# A minibinder against a DegV family protein, edit by edit

The surface that this binder covered was centred on an exposed helix of the target, an EDD domain protein of the DegV family from Erysipelotrichaceae. Acidic residues sat at one end of the helix, small and aliphatic ones along its face, and a lysine near the other end. Beside it lay a second patch of mixed charged and hydrophobic residues. The 74-residue binder laid four strands over the helix, while its first strand and the following loop reached the second patch.

Target sequence: MIRLISDSSTLYSIEEGKALPCDITPLCVTINGKTYREFEEIDAETFLGLIKAGYIPSSSQPSMGELVELFEKYPDDEILVISMADGLSGTYQTAEAARQHTEHPERIHVVNSQTLCGPHRYLVDLAARLIRDGRQIEEILETLQNKIATSLSFLLPQDFSYLKRGGRCTPVAAAMGGLLKLQPIMIQAEEGRRLEKFGVGRSFDAAIKSVLGKLEEHVQNARVQISVSHAFSKDQADKILAKVKDRFPNAECVMYDLSCAFITQGGPRCIAIQSIEL

Starting binder sequence: SLFDEILKDYDLIDKEEWYDVRLNLKVYIYVFRHRETGGVKIVMAYFDDDGNLVKIKIAEFDADGDLLKSYYYN

A model of the two together, with the target as the first chain:
């Protein structure tokens, strides 16, 4: 039997993961010296309130102990772990370390999704379906790798200081914040390990037009999921999703709330626009 | 009122509104700071699409940022 494990980069809580099923290890956020497992120990509304009170957050990967405990819960089963993009988080490396500390580690398959949020969630949903359909682990791994290769991710930060503090963008990109009321456009690069500058829009609308143009070029005629994820910017996310539906009438369009870990890294009101082939 | 009681010792320092897609509720977030201690009180008021108040959540923190208590009001 193949057991599915992932992290809260999928925007699933532990409870929500049960329906797949998928065991979820929460990413953690630290604010004013106290660490919380996102979804489980702090909600996004309270977290935003603390940020508005002037506290500066940080984030971290799930604990290695939690992963080892999950692996040992299923000692006789194959395990498939689909982690958030390596480099943006220590989650992949922590899962590999946990595998090495577990009996019979060859039964544990750790997949670096090279992505996050919408596409990461899609990969987990797909894996859950393939497991339910009785597919072999080798076929599932190949299918996942083919889908991972199709993913594309953009981030539009509103407060660049969050990305700068997090250290997940290239040094050149980190230096570009702050002046002229321009809209930075970040793209995942280096197999998902880093965020780098895709461009700068003269306005938010110009930035969105540029992102959608690149998405259209990348997607071509493929059937895709396009996700718009936001941190407390539903009104802007709604406008973007309407433009996406107009330009990609055959795409599966979804909207998500970004979790505390992503609010920590991208800042309040950041927006992610992502695609992956169905 | 709840806000009148809070304002006796706290200043309102920020507020925000947003729509929680997971809950399908509109949320108003009010951030208060205690004038003497510097502690923080966060009030979250949730409304359905018809404008009915569904719940109020309150989280209280001391001046060091440690959570004192979190509870639903009413």
């Amino acid at each position: 039997m193949i057991r599915l494990i992932s992290d809260s980069s999928t925007l699933y809580s532990i409870e929500e993961g049960k329906a797949l099923p998928c065991d979820i290890t929460p990413l953690c956020v630290t604010i004013n010296g106290k660490t919380y497992r996102e979804f489980e120990e702090i909600d996004a509304e309270t977290f935003l309130g603390l940020i508005k009170a002037g506290y500066i957050p940080s984030s971290s990967q799930p604990s290695m102990g939690e992963l080892v405990e999950l692996f040992e819960k299923y000692p006789d089963d194959e395990i498939l772990v689909i982690s958030m993009a390596d480099g943006l988080s220590g989650t992949y490396q922590t899962a590999e370390a946990a595998r090495q500390h577990t009996e019979h580690p060859e039964r544990i398959h750790v997949v670096n999704s090279q992505t996050l949020c919408g596409p990461h969630r899609y990969l987990v949903d797909l894996a859950a379906r393939l497991i339910r359909d009785g597919r072999q682990i080798e076929e599932i791994l190949e299918t996942l790798q083919n889908k991972i290769a199709t993913s594309l991710s953009f981030l539009l930060p509103q407060d660049f200081s969050y990305l700068k503090r997090g250290g997940r963008c290239t040094p050149v990109a980190a230096a570009m914040g702050g002046l002229l009321k321009l809209q930075p456009i970040m793209i995942q690069a280096e197999e998902g390990r880093r965020l780098e500058k895709f461009g700068v829009g003269r306005s938010f609308d110009a930035a969105i037009k540029s992102v959608l143009g690149k998405l259209e070029e990348h997607v071509q005629n493929a059937r895709v999921q396009i996700s718009v994820s936001h941190a407390f910017s539903k009104d802007q996310a709604d406008k973007i999703l309407a433009k996406v539906k107009d330009r990609f009438p055959n795409a599966e369009c979804v909207m998500y709330d970004l979790s505390c870990a992503f609010i920590t890294q991208g800042g309040p009101r950041c927006i992610a626009i992502q695609s992956i082939e169905l | 009122s709840l806000f009148d009681e809070i304002l006796k010792d706290y200043d309102l320092i920020d507020k925000e509104e947003w729509y929680d897609v997971r809950l399908n509720l509109k949320v108003y977030i009010y951030v208060f700071r205690h004038r003497e201690t510097g502690g923080v009180k966060i009030v979250m008021a949730y409304f359905d699409d018809d404008g009915n108040l569904v719940k109020i959540k309150i989280a209280e923190f001391d001046a060091d940022g440690d959570l004192l208590k979190s509870y639903y009001y009413n």

All structures and binding outcomes here were computed rather than measured. Each mutant carried one binder edit and was compared with the baseline, meaning the best design up to that point.

## K57T

Benchmarked against the starting baseline, the K57T mutant ranked far lower for predicted binding. K57, on the binder's fourth strand, had formed a salt bridge with target D43. Threonine has neither the charge nor the reach for that, which may be why the mutant could not be placed confidently on the target.

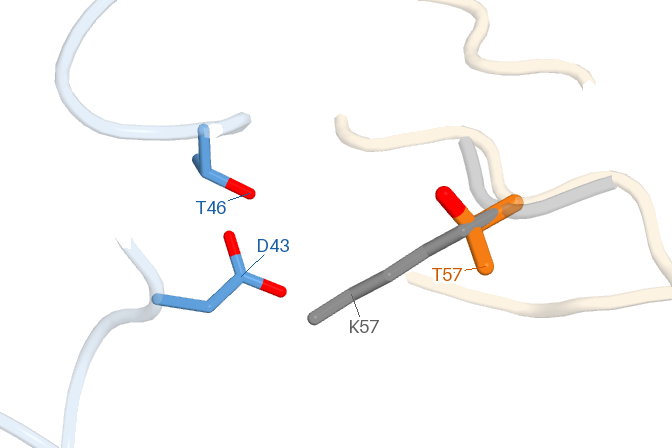
K57T is laid onto the earlier pose, with the old side chain gray, the new one orange, and target D43 and T46 blue. Dashes in these pictures mark polar contacts in a single prediction; only those that persist from model to model count as bonds in the text.

## A59H

A59H, compared with the baseline, was predicted to reduce affinity sharply. The alanine, also on the fourth strand, had only grazed target T46, and with histidine no reliable binding mode emerged. An imidazole ring probably needs more room than the helix leaves here.

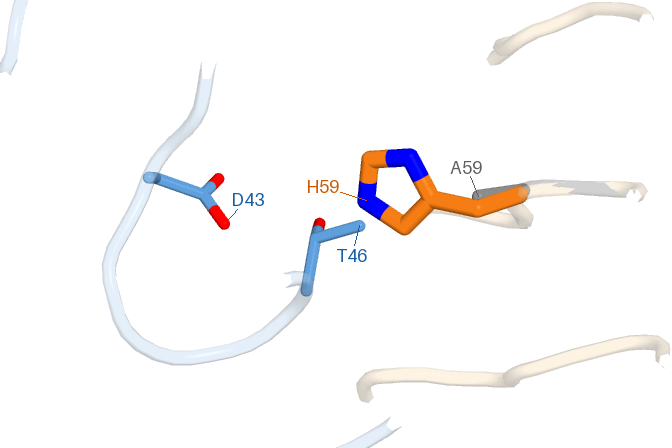
A59H is overlaid on the earlier pose beside target D43 and T46.

## R33Y

Introduced into the binder's second strand, R33Y was a large setback for modelled binding. The arginine had hydrogen-bonded to the backbone of target A53, near the end of the helix, where exposed carbonyls suit a positive donor. The mutant's placement was uncertain, and I suspect a rigid phenol could not reproduce that bond.

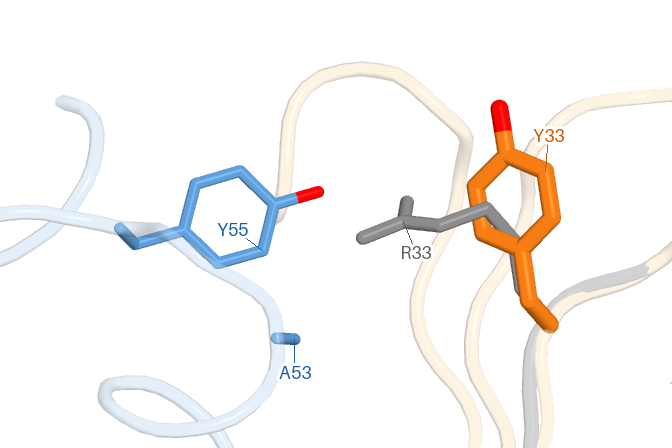
R33Y is superimposed on the earlier pose near target A53 and Y55.

## D66N

Predicted affinity after D66N stood above that of the baseline. The loop aspartate had made no lasting contact, whereas asparagine hydrogen-bonded to target K34. Elsewhere, binder W18 gained packing against target L48 and R269. A neutral amide may suit this edge because it is cheaper to desolvate than a carboxylate. D66N was carried forward.

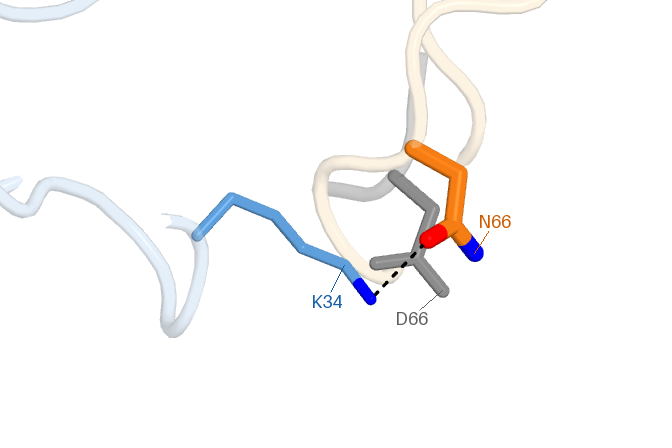
D66N is shown with target K34.

## K57V

With K57V applied to the new baseline, binding was expected to fall steeply. The salt bridge to target D43 was no longer possible, and no convincing complex formed in the model. Valine is comfortable in a strand, so the missing long, positive side chain seems a likelier cause than the fold.

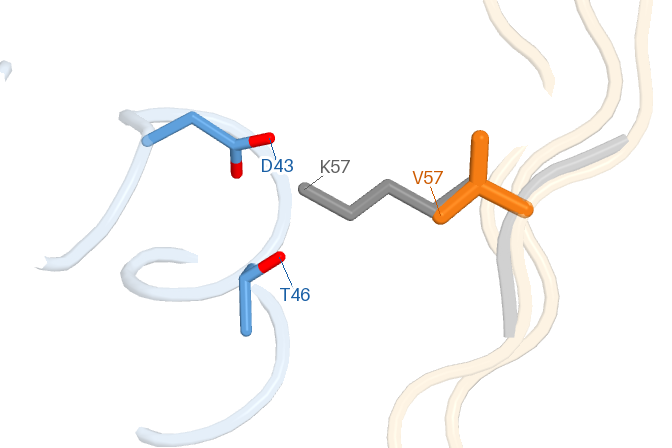
K57V is laid onto the earlier pose next to target D43 and T46.

## A63S

Set against the baseline, the A63S mutant ranked lower for computed binding. Alanine and serine alike merely brushed target N32 and Y55 from this loop position, so the contacts did not explain the loss.

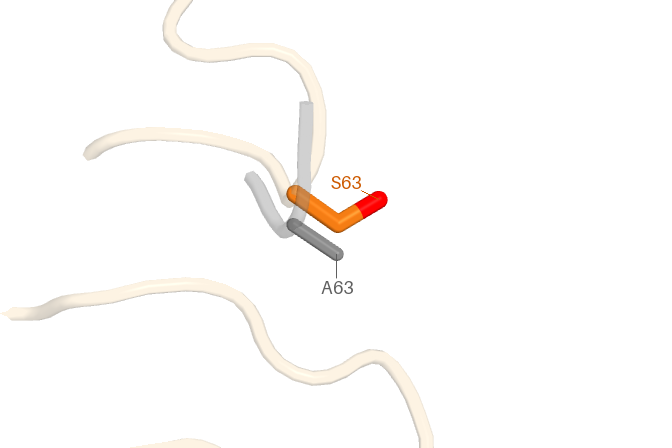
A63S is shown with no target residue close enough to be drawn.

## V21H

V21H was predicted to weaken affinity relative to the baseline. In the loop after the first strand, valine had rested against target H230, K234 and D257. Histidine exchanged H230 for M255 and kept the backbone hydrogen bond to D257.

Its neighbours shifted, however. Binder R22 lost its own backbone bond to D257, and binder W18 left target L48 and R269. New contacts from binder E16 to target L48 and binder Y46 to target E45 apparently did not compensate, suggesting that the larger, polar ring unsettled this segment.

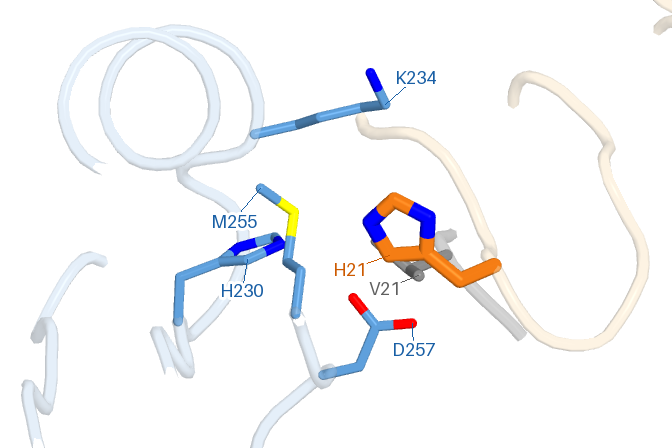
V21H is shown among target H230, K234, M255 and D257.

## N66E

In this binder, N66E was a setback for predicted binding. Glutamate lay against target K34 and replaced the asparagine's hydrogen bond with a salt bridge, which looks attractive on paper. Yet both acids tried here ranked below the amide, perhaps because an exposed ion pair repays little of its cost in desolvation and flexibility.

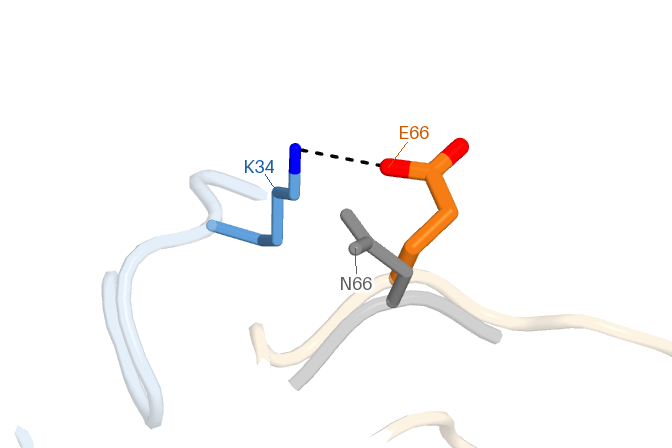
N66E is shown beside target K34.

## V31F

Computed affinity after V31F stood far below the baseline's. This second-strand valine had fitted against target G49 and A53, small residues that let the sheet approach the helix closely. Phenylalanine gave no dependable pose, plausibly because its ring held the surfaces apart.

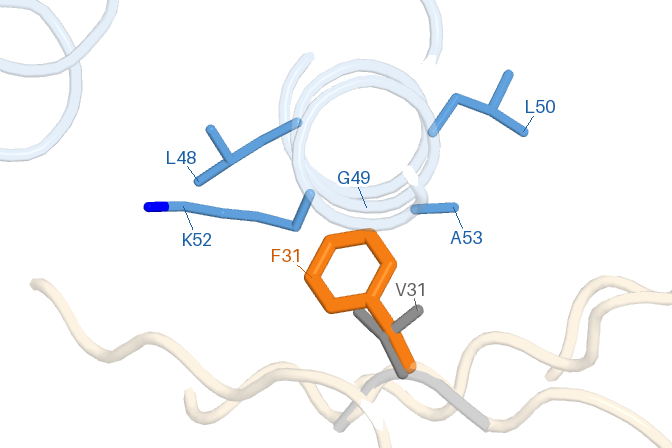
V31F is overlaid on the earlier pose against target L48, G49, L50, K52 and A53.

## R22D

With R22D in place, binding was expected to stay roughly flat. The loop arginine had made a salt bridge with target E16, leaned on F39, and hydrogen-bonded to the L11 backbone and, through its own backbone, to D257. It had also sat near the like charge of target R121.

The mutant adopted a different pose, in which aspartate engaged target R202 through a salt bridge, packing and a bond to its backbone. The tie therefore compared different arrangements and did not show that arginine's contacts were dispensable. The baseline kept R22.

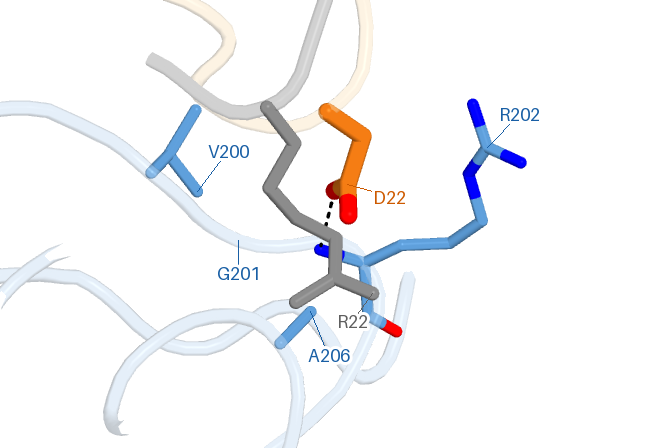
R22D is shown with the old binder laid onto the new pose, near target V200, G201, R202 and A206.

## K57G

Benchmarked against the baseline, the K57G mutant ranked far lower for modelled binding. Glycine removed the side chain that had paired with target D43, and the binder's position became uncertain. It may also have loosened the strand, but loss of the lysine was the feature shared with threonine and valine.

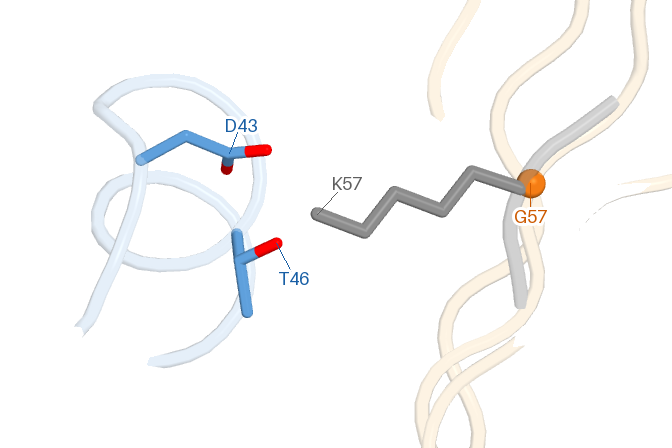
K57G is superimposed on the earlier pose by target D43 and T46.

## I42L

I42L, compared with the baseline, was predicted to reduce affinity. From the third strand, isoleucine had covered target G49 and L50, while leucine met T46 and G49. Binder D14, E17 and W18 gained contacts with target K52, R269 and E45 respectively, but W18 lost R269, and binder V21 lost packing against H230 and D257. Moving a side-chain branch seemingly changed how the whole sheet was seated.

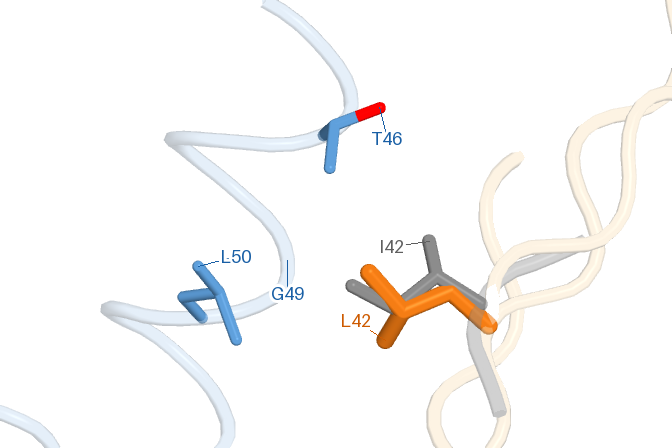
I42L is shown against target T46, G49 and L50.

## R33K

Introduced into this binder, R33K was a major setback for computed binding. Lysine kept the charge but scarcely reached target A53, losing the hydrogen bond to its backbone. A new backbone bond from binder D64 to target N32 did not rescue it. Together with R33Y, this suggested a need for arginine's reach and donor geometry.

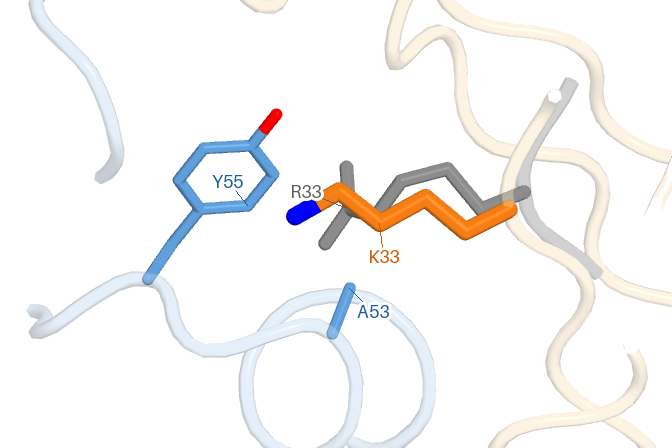
R33K is shown near target A53 and Y55.

## D14L

Expected affinity after D14L stood far below that of the baseline. Both side chains lay against target K52 from the first strand, and binder A63 and D64 even gained backbone bonds to target Y55 and N32. The contacts did not account for the drop, although removing a negative charge beside a lysine may have contributed.

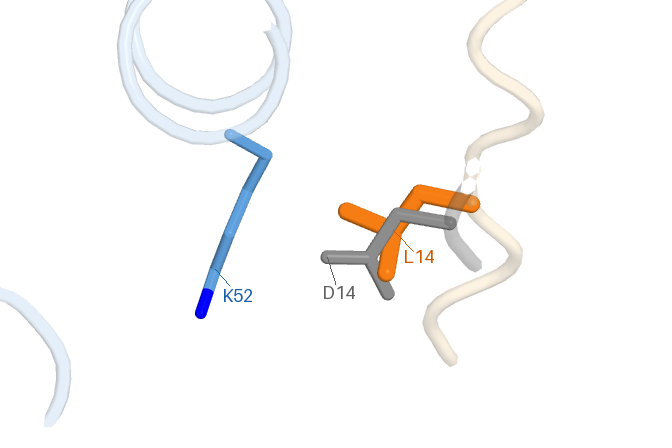
D14L is shown with target K52.

## M44T

Once M44T was applied, binding was predicted to go up. The third-strand methionine had spanned target E45 and T46, whereas threonine touched only E45. Binder D14 gained a salt bridge with target K52, and binder V31 also came against that lysine. Binder W18 gained target E45 and lost R269, while binder I29 left E45. A shorter, strand-favoring side chain may have let the sheet settle better. M44T joined D66N in the baseline.

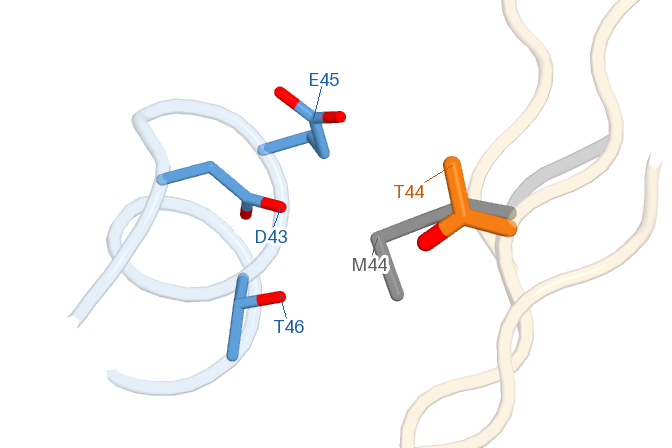
M44T is shown with target D43, E45 and T46.

## F61G

Against this baseline, the F61G mutant ranked about equally for predicted binding. The fourth-strand phenylalanine had covered target T46 and L50. Glycine made no persistent contact, and binder I42 also lost T46. Meanwhile, binder A63, D64 and L67 gained backbone hydrogen bonds to target Y55, N32 and Y36 respectively, possibly offsetting the lost packing. The baseline retained F61.

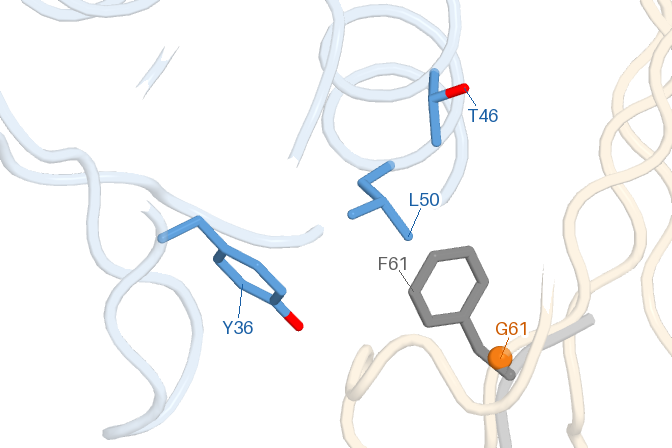
F61G is shown with target Y36, T46 and L50.

## D20S

D20S, compared with the baseline, was predicted to enhance affinity. The first-strand aspartate had sat close to the acids E45 and D257 of the target. Serine removed that like charge and hydrogen-bonded to D257. Relief of repulsion and the new bond probably both helped, even though binder K57 lost a salt bridge with target E45. D20S was kept.

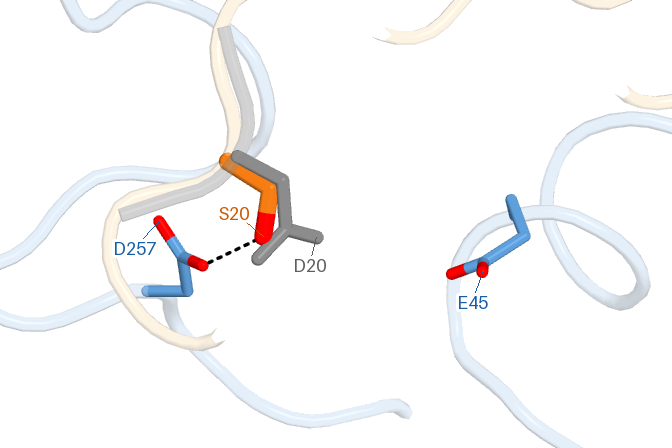
D20S is shown near target E45 and D257.

## The resulting design

The best design overall combined D20S, M44T and D66N. It ranked far above the start for predicted binding, and its interface was modelled with confidence.

Final binder sequence: SLFDEILKDYDLIDKEEWYSVRLNLKVYIYVFRHRETGGVKIVTAYFDDDGNLVKIKIAEFDADGNLLKSYYYN

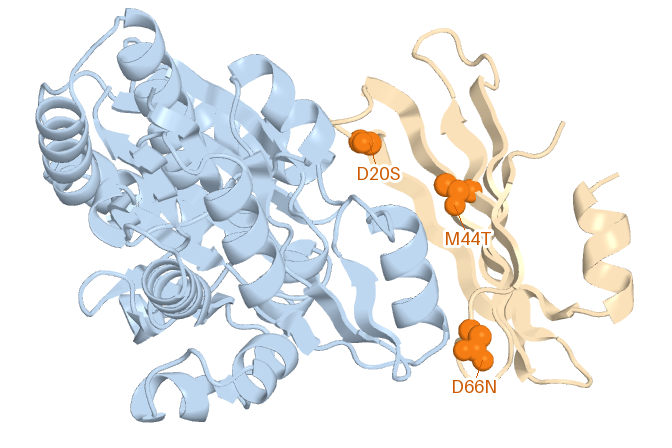
The whole final complex is shown with the target pale blue, the binder pale orange, and the side chains that differ from the start as orange spheres.

## What this target wants from a binder

Over the target helix, the predictions favored compact, beta-branched binder side chains: valine at 31, isoleucine at 42 and threonine at 44, with a small alanine at 59. Around that core they favored lysine at 57 for target D43, arginine at 33 for the backbone of target A53, and aspartate at 14 beside target K52. Neutral hydrogen-bonding residues did best at two other sites, serine at 20 facing target D257 and asparagine at 66 facing target K34. Binder W18, never edited, linked the helix to the second patch, where valine at 21 was preferred to histidine.

The predictions argued against bulky rings at 31 or 59, acids at 20 or 66, leucine at 14 or 42, serine at 63, and short, uncharged residues at 57. Even lysine was a poor stand-in for arginine at 33. Positions 22 and 61 each tolerated a drastic edit, but in both cases the modelled interface rearranged, so neither should be assumed free to vary.